# Nanobody design against a WXG100 family protein

The target was a WXG100 family type VII secretion target from Lachnotalea sp. AF33-28, possibly a single domain of it.

Target sequence: MTGEEIDREYQRAAMRAEELESLAAGLRRLSGEEYESALSDIRCAWRGESAQQYLRRANELSQEIMHCSAELLMSAQSLRAEAAAVRDAKKRAAVRAN

Starting nanobody, numbered sequentially rather than by an antibody scheme: QVQLVESGGGLVQAGGSLRLSCAASGSISSINVMGWYRQAPGKQRELVATITSDGIPEYADSVKGRFTISRDNAKNTVYLQMNSLKPEDTAVYYCRHLERRGGRTSGYWGQGTQVTVSS

The predicted pose of the binder on its target:
Amino acid sequence: MTGEEIDREYQRAAMRAEELESLAAGLRRLSGEEYESALSDIRCAWRGESAQQYLRRANELSQEIMHCSAELLMSAQSLRAEAAAVRDAKKRAAVRAN
Amino acid sequence: QVQLVESGGGLVQAGGSLRLSCAASGSISSINVMGWYRQAPGKQRELVATITSDGIPEYADSVKGRFTISRDNAKNTVYLQMNSLKPEDTAVYYCRHLERRGGRTSGYWGQGTQVTVSS
């Protein structure tokens, strides 16, 4: 396997990791400023026990979304780390063979 | 487990700068995301910035261009440089460490550090 082929294999894994990172960013935006702004509007306009229960559930959902975003980032990091290790091992093996 | 110690909060004039630090100690997985959240009075805790252990940062739209997250993996410390501070940045800032070990995800929060920006 040539050095160019080893690098191309690594680059394909990096592309997969970028896809995961893009999904994580999308999830983060979903629970970001627009979500908080909507909850702020609800706090101003709606009071009582029902309003508090709704806001509590919305906070739980926001935290769940942020957790999923972090999971995707960690999966992307794991993919990159594994791909880098494979690339380095293959390059070391190629040097020793020469 | 992981322990988080935050520092660097305080009172600052609008337009000023602060640098927050969060040192992580204990048994730390190499697969992790660290970052900062903030909570203003009467609002929900919101994401400010995150950074992966391999150095990829992400920012909330409200802080892009003004805040910079970085980390020093030798010290297991994450930093938040906050420039051009505005009164709406006033909040308790919390460090978060989220890590994966053997397929299991664990999350840790710091105690929080107060940032107050006066006009």

All structures here were modeled, so every effect on binding is a prediction, not a measurement.

## 1. Positions 53 and 54

This mutant had threonine in place of Ser53 and tyrosine in place of Asp54. In the binder's CDR2, Ser53 had hydrogen-bonded to target Gln77, and Asp54 had rested against it.

The pair was predicted to be tolerated, without gain, and was not kept. Thr53 bonded to Gln77, probably because it retained a hydroxyl, while Tyr54 reached target Arg80 and the Ala81 backbone. A backbone bond to Gln77 shifted from binder Ser30 to Asn32.

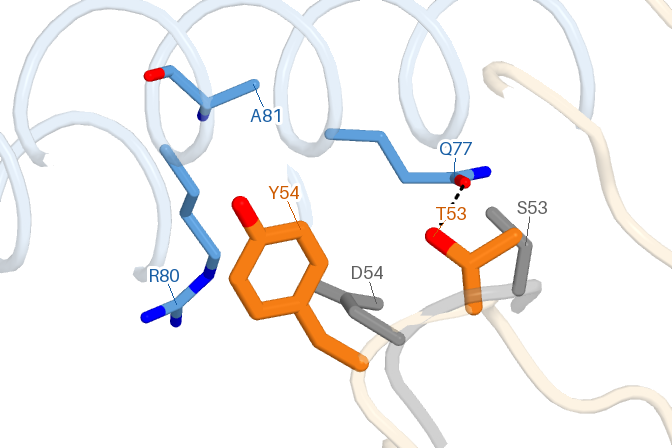
Thr53 and Tyr54 with Gln77, Arg80 and Ala81, with old side chains in gray, new ones in orange and target residues in blue. Here and below, any dashes link polar atoms that lie close in one sampled model; the text follows the consensus of the predictions, so the two can differ.

## 2. Positions 53 and 100

Glutamate went in place of Ser53, the Gln77 partner, and lysine in place of Arg100. This CDR3 arginine had formed a salt bridge with target Glu71, bonded to its backbone and to Ser75, and lain against Met74.

The mutant was predicted to bind worse and could not be placed reliably. Lysine preserves the charge with fewer hydrogen-bond donors, but the longer, acidic residue at 53 could equally have been responsible.

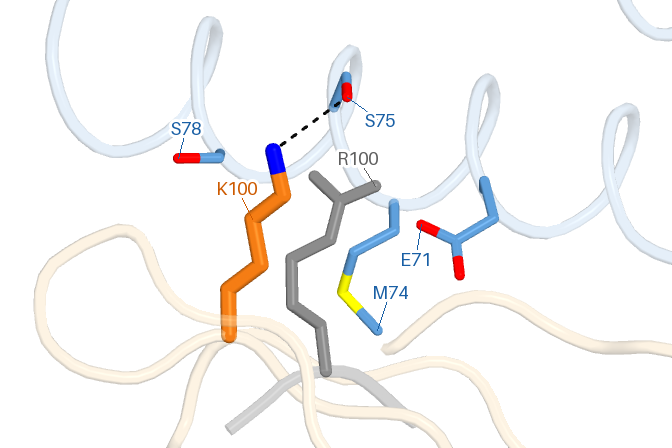
Lysine in place of Arg100, with target Glu71, Met74, Ser75 and Ser78.

## 3. Positions 54 and 58

CDR2 received threonine in place of Asp54 and leucine in place of Glu58, which had touched target Gln77 and Arg28, respectively.

These mutations underperformed in silico and left the binding mode uncertain. Leucine may have suited the positively charged Arg28 less well than an acid did.

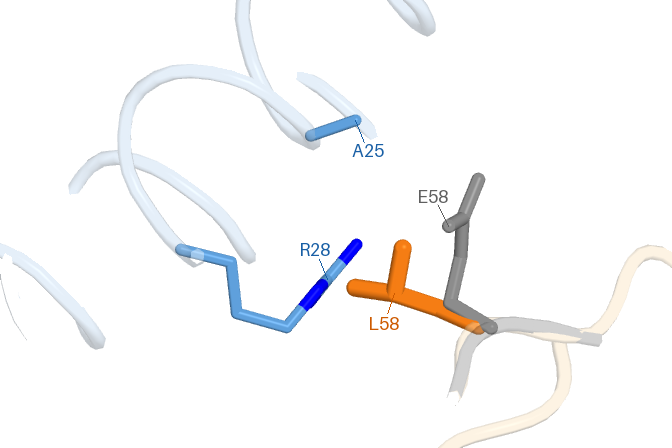
Leucine in place of Glu58, laid onto the earlier pose, with target Ala25 and Arg28.

## 4. Positions 98 and 100

CDR3 took histidine in place of Leu98 and serine in place of Arg100. Leu98 had sat against target Ala70 and Met74, beside the arginine's bonds to Glu71 and Ser75.

The pair was predicted to impair binding, and no dependable complex emerged. Serine cannot form a salt bridge, and histidine was plausibly too polar for the nonpolar patch.

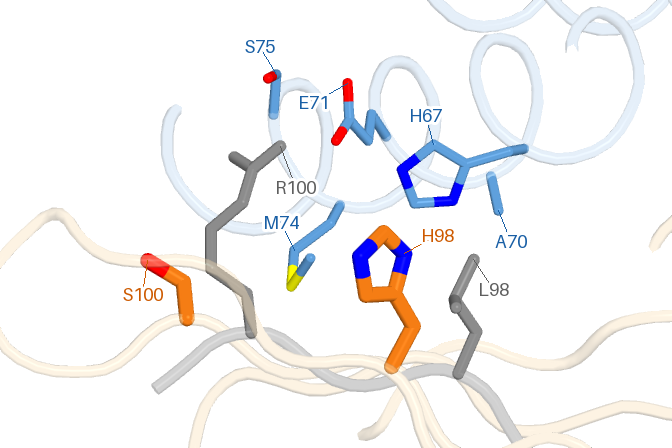
His98 and Ser100 with target His67, Ala70, Glu71, Met74 and Ser75.

## 5. Positions 53 and 99

The mutations were histidine in place of Ser53, which had bonded to target Gln77, and valine in place of Glu99, a CDR3 residue that had only grazed Met74.

This mutant scored below the starting design, with its position unresolved. As with glutamate earlier, a larger side chain at 53 may have crowded Gln77, although neither was tested alone.

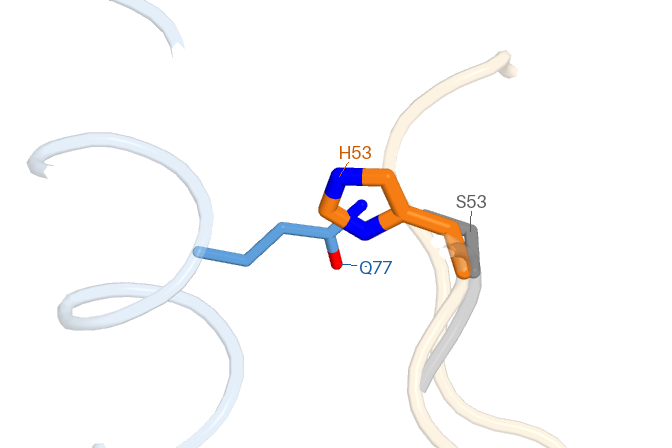
Histidine in place of Ser53, laid onto the earlier pose, with target Gln77.

## 6. Positions 32 and 99

Threonine in place of Asn32, in CDR1, accompanied tryptophan in place of Glu99. Both original residues had brushed target Met74, and Asn32 also Gln77.

The combination was predicted to be damaging and gave no trustworthy pose. Such faint original contacts did not explain the loss.

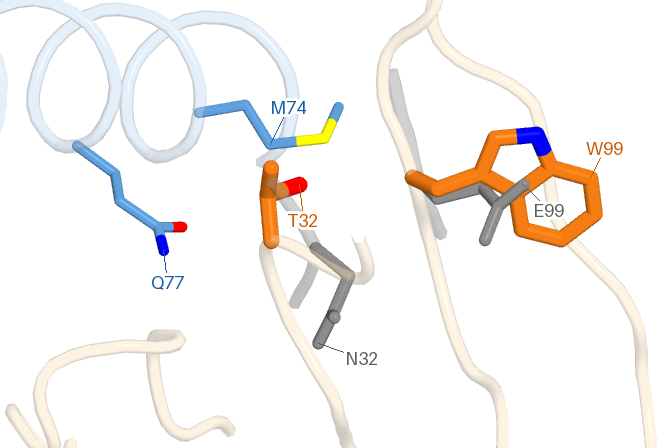
Thr32 and Trp99, laid onto the earlier pose, with target Met74 and Gln77.

## 7. Positions 31 and 98

This mutant carried tryptophan in place of Ile31 and glutamine in place of Leu98. Ile31, in CDR1, had leaned on target Met74 and Gln77, and Leu98 on Ala70 and Met74.

It was predicted to bind worse, and its contacts could not be established. Added bulk at 31 or polarity at 98 may have disturbed the fit around Met74.

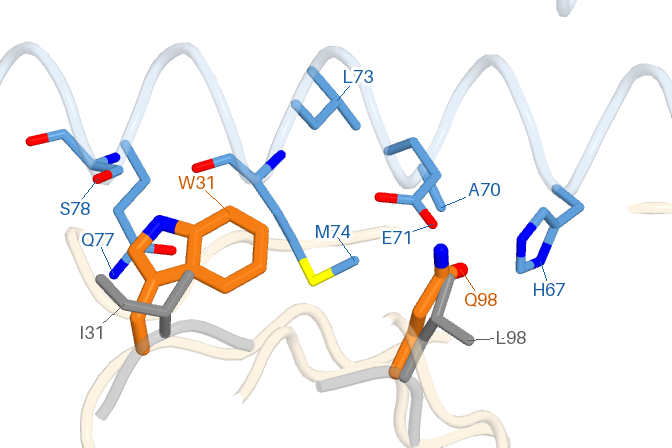
Trp31 and Gln98, laid onto the earlier pose, with target residues including Ala70, Met74 and Gln77.

## 8. Positions 33 and 105

Isoleucine was put in place of Val33, a CDR1 contact of target Leu73, and histidine in place of Thr105. That CDR3 threonine had touched His67 and hydrogen-bonded to Glu71.

The mutant underperformed in silico without settling into a clear pose. Both side chains grew, and position 105 lost its hydroxyl, so crowding or a lost bond could have contributed.

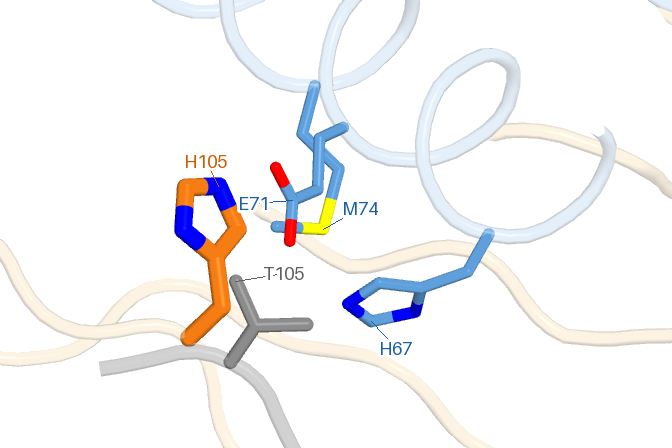
Histidine in place of Thr105, with target His67, Glu71 and Met74.

## 9. Positions 100 and 105

Tryptophan in place of Arg100 was combined with glutamate in place of Thr105. Both old side chains had bonded to target Glu71.

The mutations were predicted to impair binding, and the modeled arrangement was unreliable. Removing a positive charge while adding a negative one probably suited the acidic Glu71 poorly.

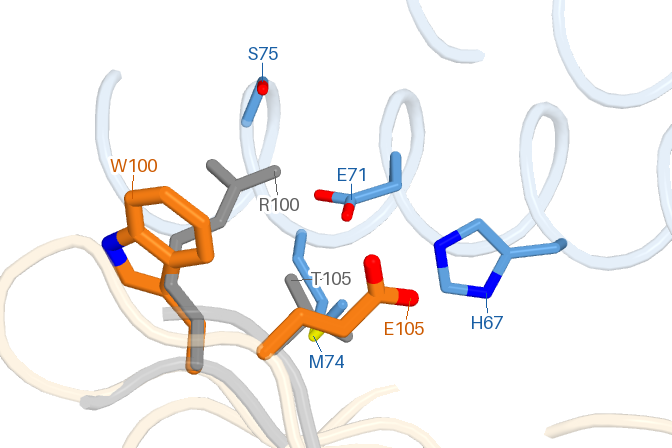
Trp100 and Glu105, laid onto the earlier pose, with target His67, Glu71, Met74 and Ser75.

## 10. Positions 31 and 54

Methionine went in place of Ile31 and glutamate in place of Asp54. Both originals had contacted target Gln77, and Ile31 also Met74.

The pair scored below the starting design and had no well-defined pose. The chemistry was similar, so the extra length and flexibility may have been the cost.

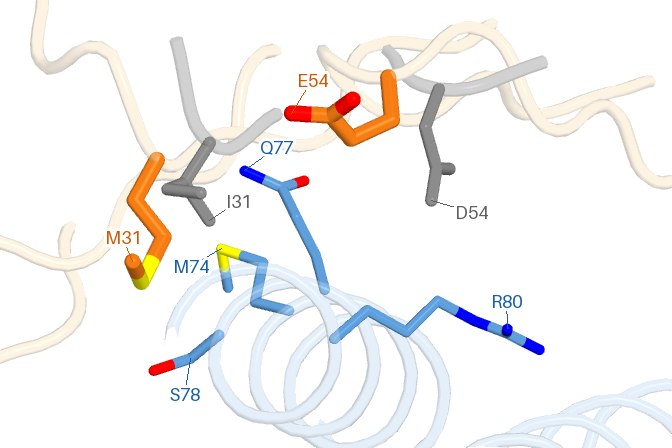
Met31 and Glu54 with target Met74, Gln77, Ser78 and Arg80.

## 11. Positions 98 and 100

Here tyrosine stood in place of Leu98, the contact for target Ala70 and Met74, and lysine in place of Arg100, the partner of Glu71 and Ser75.

The pair was predicted to be tolerated, though its pose was doubtful, and the starting sequence remained the best design so far. Tyrosine may have supplied enough nonpolar surface and lysine enough charge. The result cautioned against blaming Lys100 alone for mutant 2.

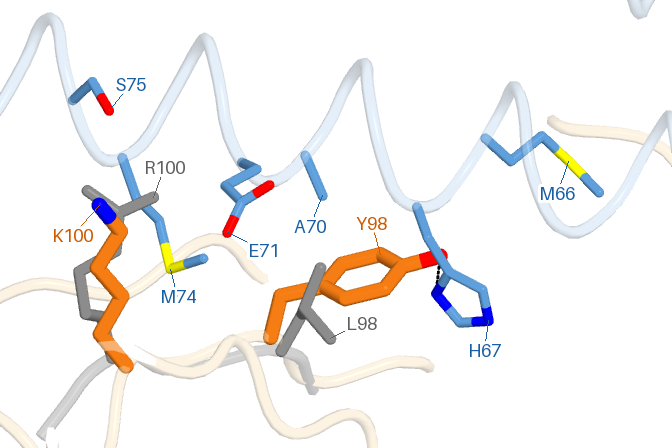
Tyr98 and Lys100 with target residues including Ala70, Glu71, Met74 and Ser75.

## 12. Positions 56 and 57

CDR2 received phenylalanine in place of Ile56 and threonine in place of Pro57. Ile56 had scarcely reached target Glu21 and Arg80, and Pro57 had made no consistent contact.

The mutant was predicted to bind better and became the best design so far. Phe56 settled against Glu21 and Leu73, binder Thr52 also met Leu73, and the Gln77 backbone bond moved from Ser30 to Asn32. The ring probably covered Leu73 more fully. Thr57 made no lasting contact, but removing proline could have helped by reshaping the loop.

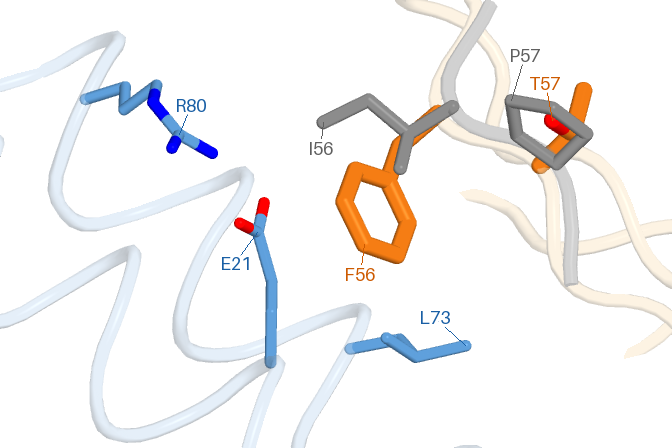
Phe56 and Thr57 with target Glu21, Leu73 and Arg80.

## 13. Positions 53 and 105

On that background, glycine went in place of Ser53 and serine in place of Thr105. The old residues had hydrogen-bonded to target Gln77 and Glu71, respectively, with Thr105 also pressing against its partner.

The pair was predicted to be advantageous, and both mutations were carried forward. Gly53 made a backbone bond with Gln77, Ser105 kept the Glu71 bond, and binder Ile31 gained contact with Ser78. Smaller residues may have eased the fit. That apparently outweighed binder Val33 loosening from Leu73, binder Ser62 losing a backbone bond to Glu33, and binder Lys64 approaching the like-charged Arg28.

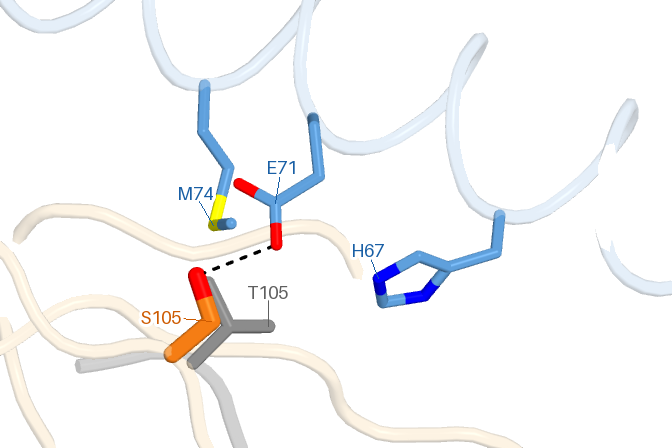
Serine in place of Thr105, with target His67, Glu71 and Met74.

## 14. Positions 30 and 31

CDR1 took asparagine in place of Ser30 and proline in place of Ile31. Ser30 now only skimmed target Gln77, while Ile31 lay against Met74, Gln77 and Ser78.

This mutant outperformed the best design so far in silico and replaced it. Both positions kept the same partners, so contacts did not explain the gain. Proline may have stiffened the loop while preserving a compact nonpolar surface.

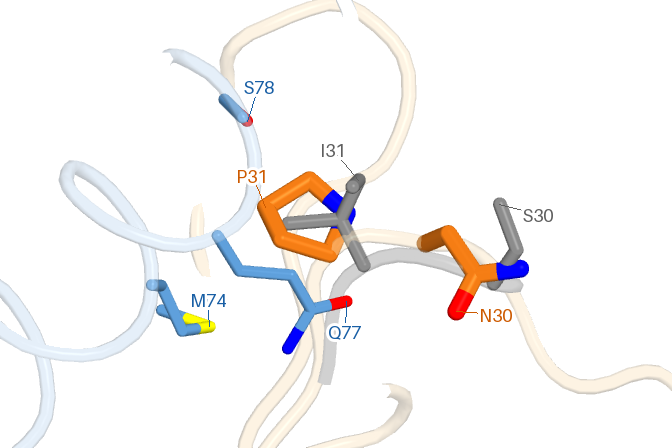
Asn30 and Pro31 with target Met74, Gln77 and Ser78.

## 15. Positions 31 and 105

Methionine in place of Pro31 came with asparagine in place of Ser105. The proline had nestled against target Met74, Gln77 and Ser78, and the serine had bonded to Glu71.

The mutant was predicted to bind far worse, with no credible placement, and was dropped. A more flexible CDR1 or the missing hydroxyl at 105 could have been responsible.

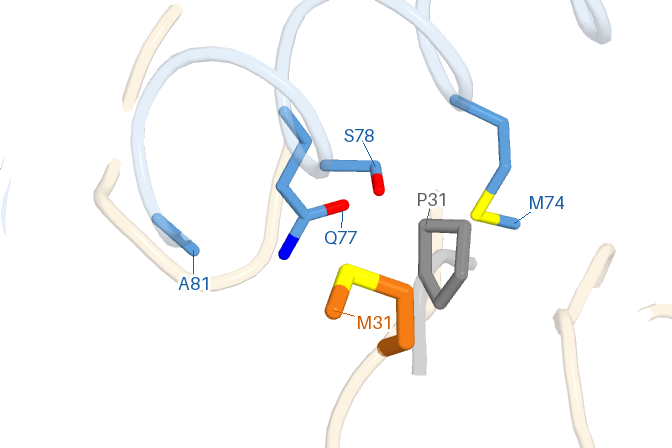
Methionine in place of Pro31, with target Met74, Gln77, Ser78 and Ala81.

## 16. Positions 31 and 33

Glycine was put in place of Pro31, the contact for target Met74, Gln77 and Ser78, and isoleucine in place of Val33, which now lightly touched Ala70, Leu73 and Met74.

The pair scored far below the best design so far and yielded no convincing complex. Glycine probably gave up both rigidity and contact surface, although Ile33 had also featured in the loss with mutant 8.

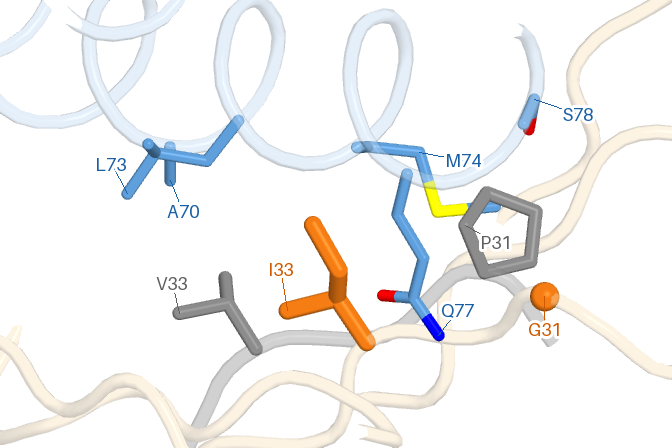
Gly31 and Ile33 with target Ala70, Leu73, Met74, Gln77 and Ser78.

## Final design and target preferences

Mutant 14 was the best overall, combining Asn30, Pro31, Gly53, Phe56, Thr57 and Ser105. It was predicted to bind far better than the start, with moderate confidence in its modeled interface.

Final sequence: QVQLVESGGGLVQAGGSLRLSCAASGSISNPNVMGWYRQAPGKQRELVATITGDGFTEYADSVKGRFTISRDNAKNTVYLQMNSLKPEDTAVYYCRHLERRGGRSSGYWGQGTQVTVSS

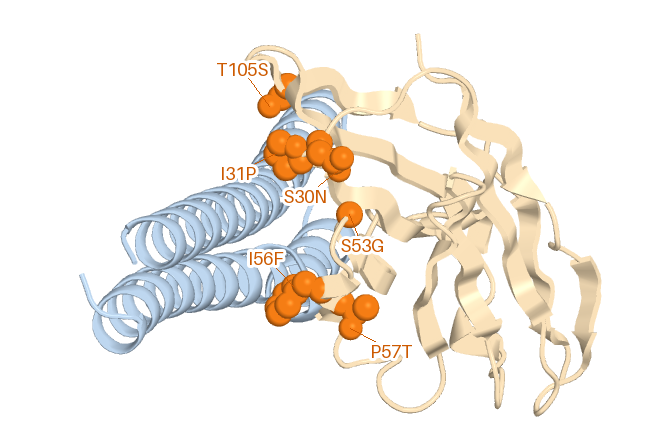
The final complex, with the target in pale blue, the binder in pale orange and side chains differing from the start as orange spheres.

The predictions favored nonpolar cover for the target's helical surface at Ala70, Leu73 and Met74, supplied by compact, rigid Pro31, aromatic Phe56 and Leu98. Target Glu71 appeared to want a positive charge at binder position 100 and a small hydroxyl side chain at 105. Around Gln77, the models favored a small residue at 53 and a backbone bond from Asn32. Acidic Glu58 formed a salt bridge with target Arg28, while framework Gly42, Gln44 and Leu47 extended the interface.

The predictions disfavored large residues at 53 and 105, uncharged ones at 100, histidine or glutamine at 98, isoleucine at 33, and bulky or flexible residues at 31. Because all mutations came in pairs, each single-position preference remained an inference.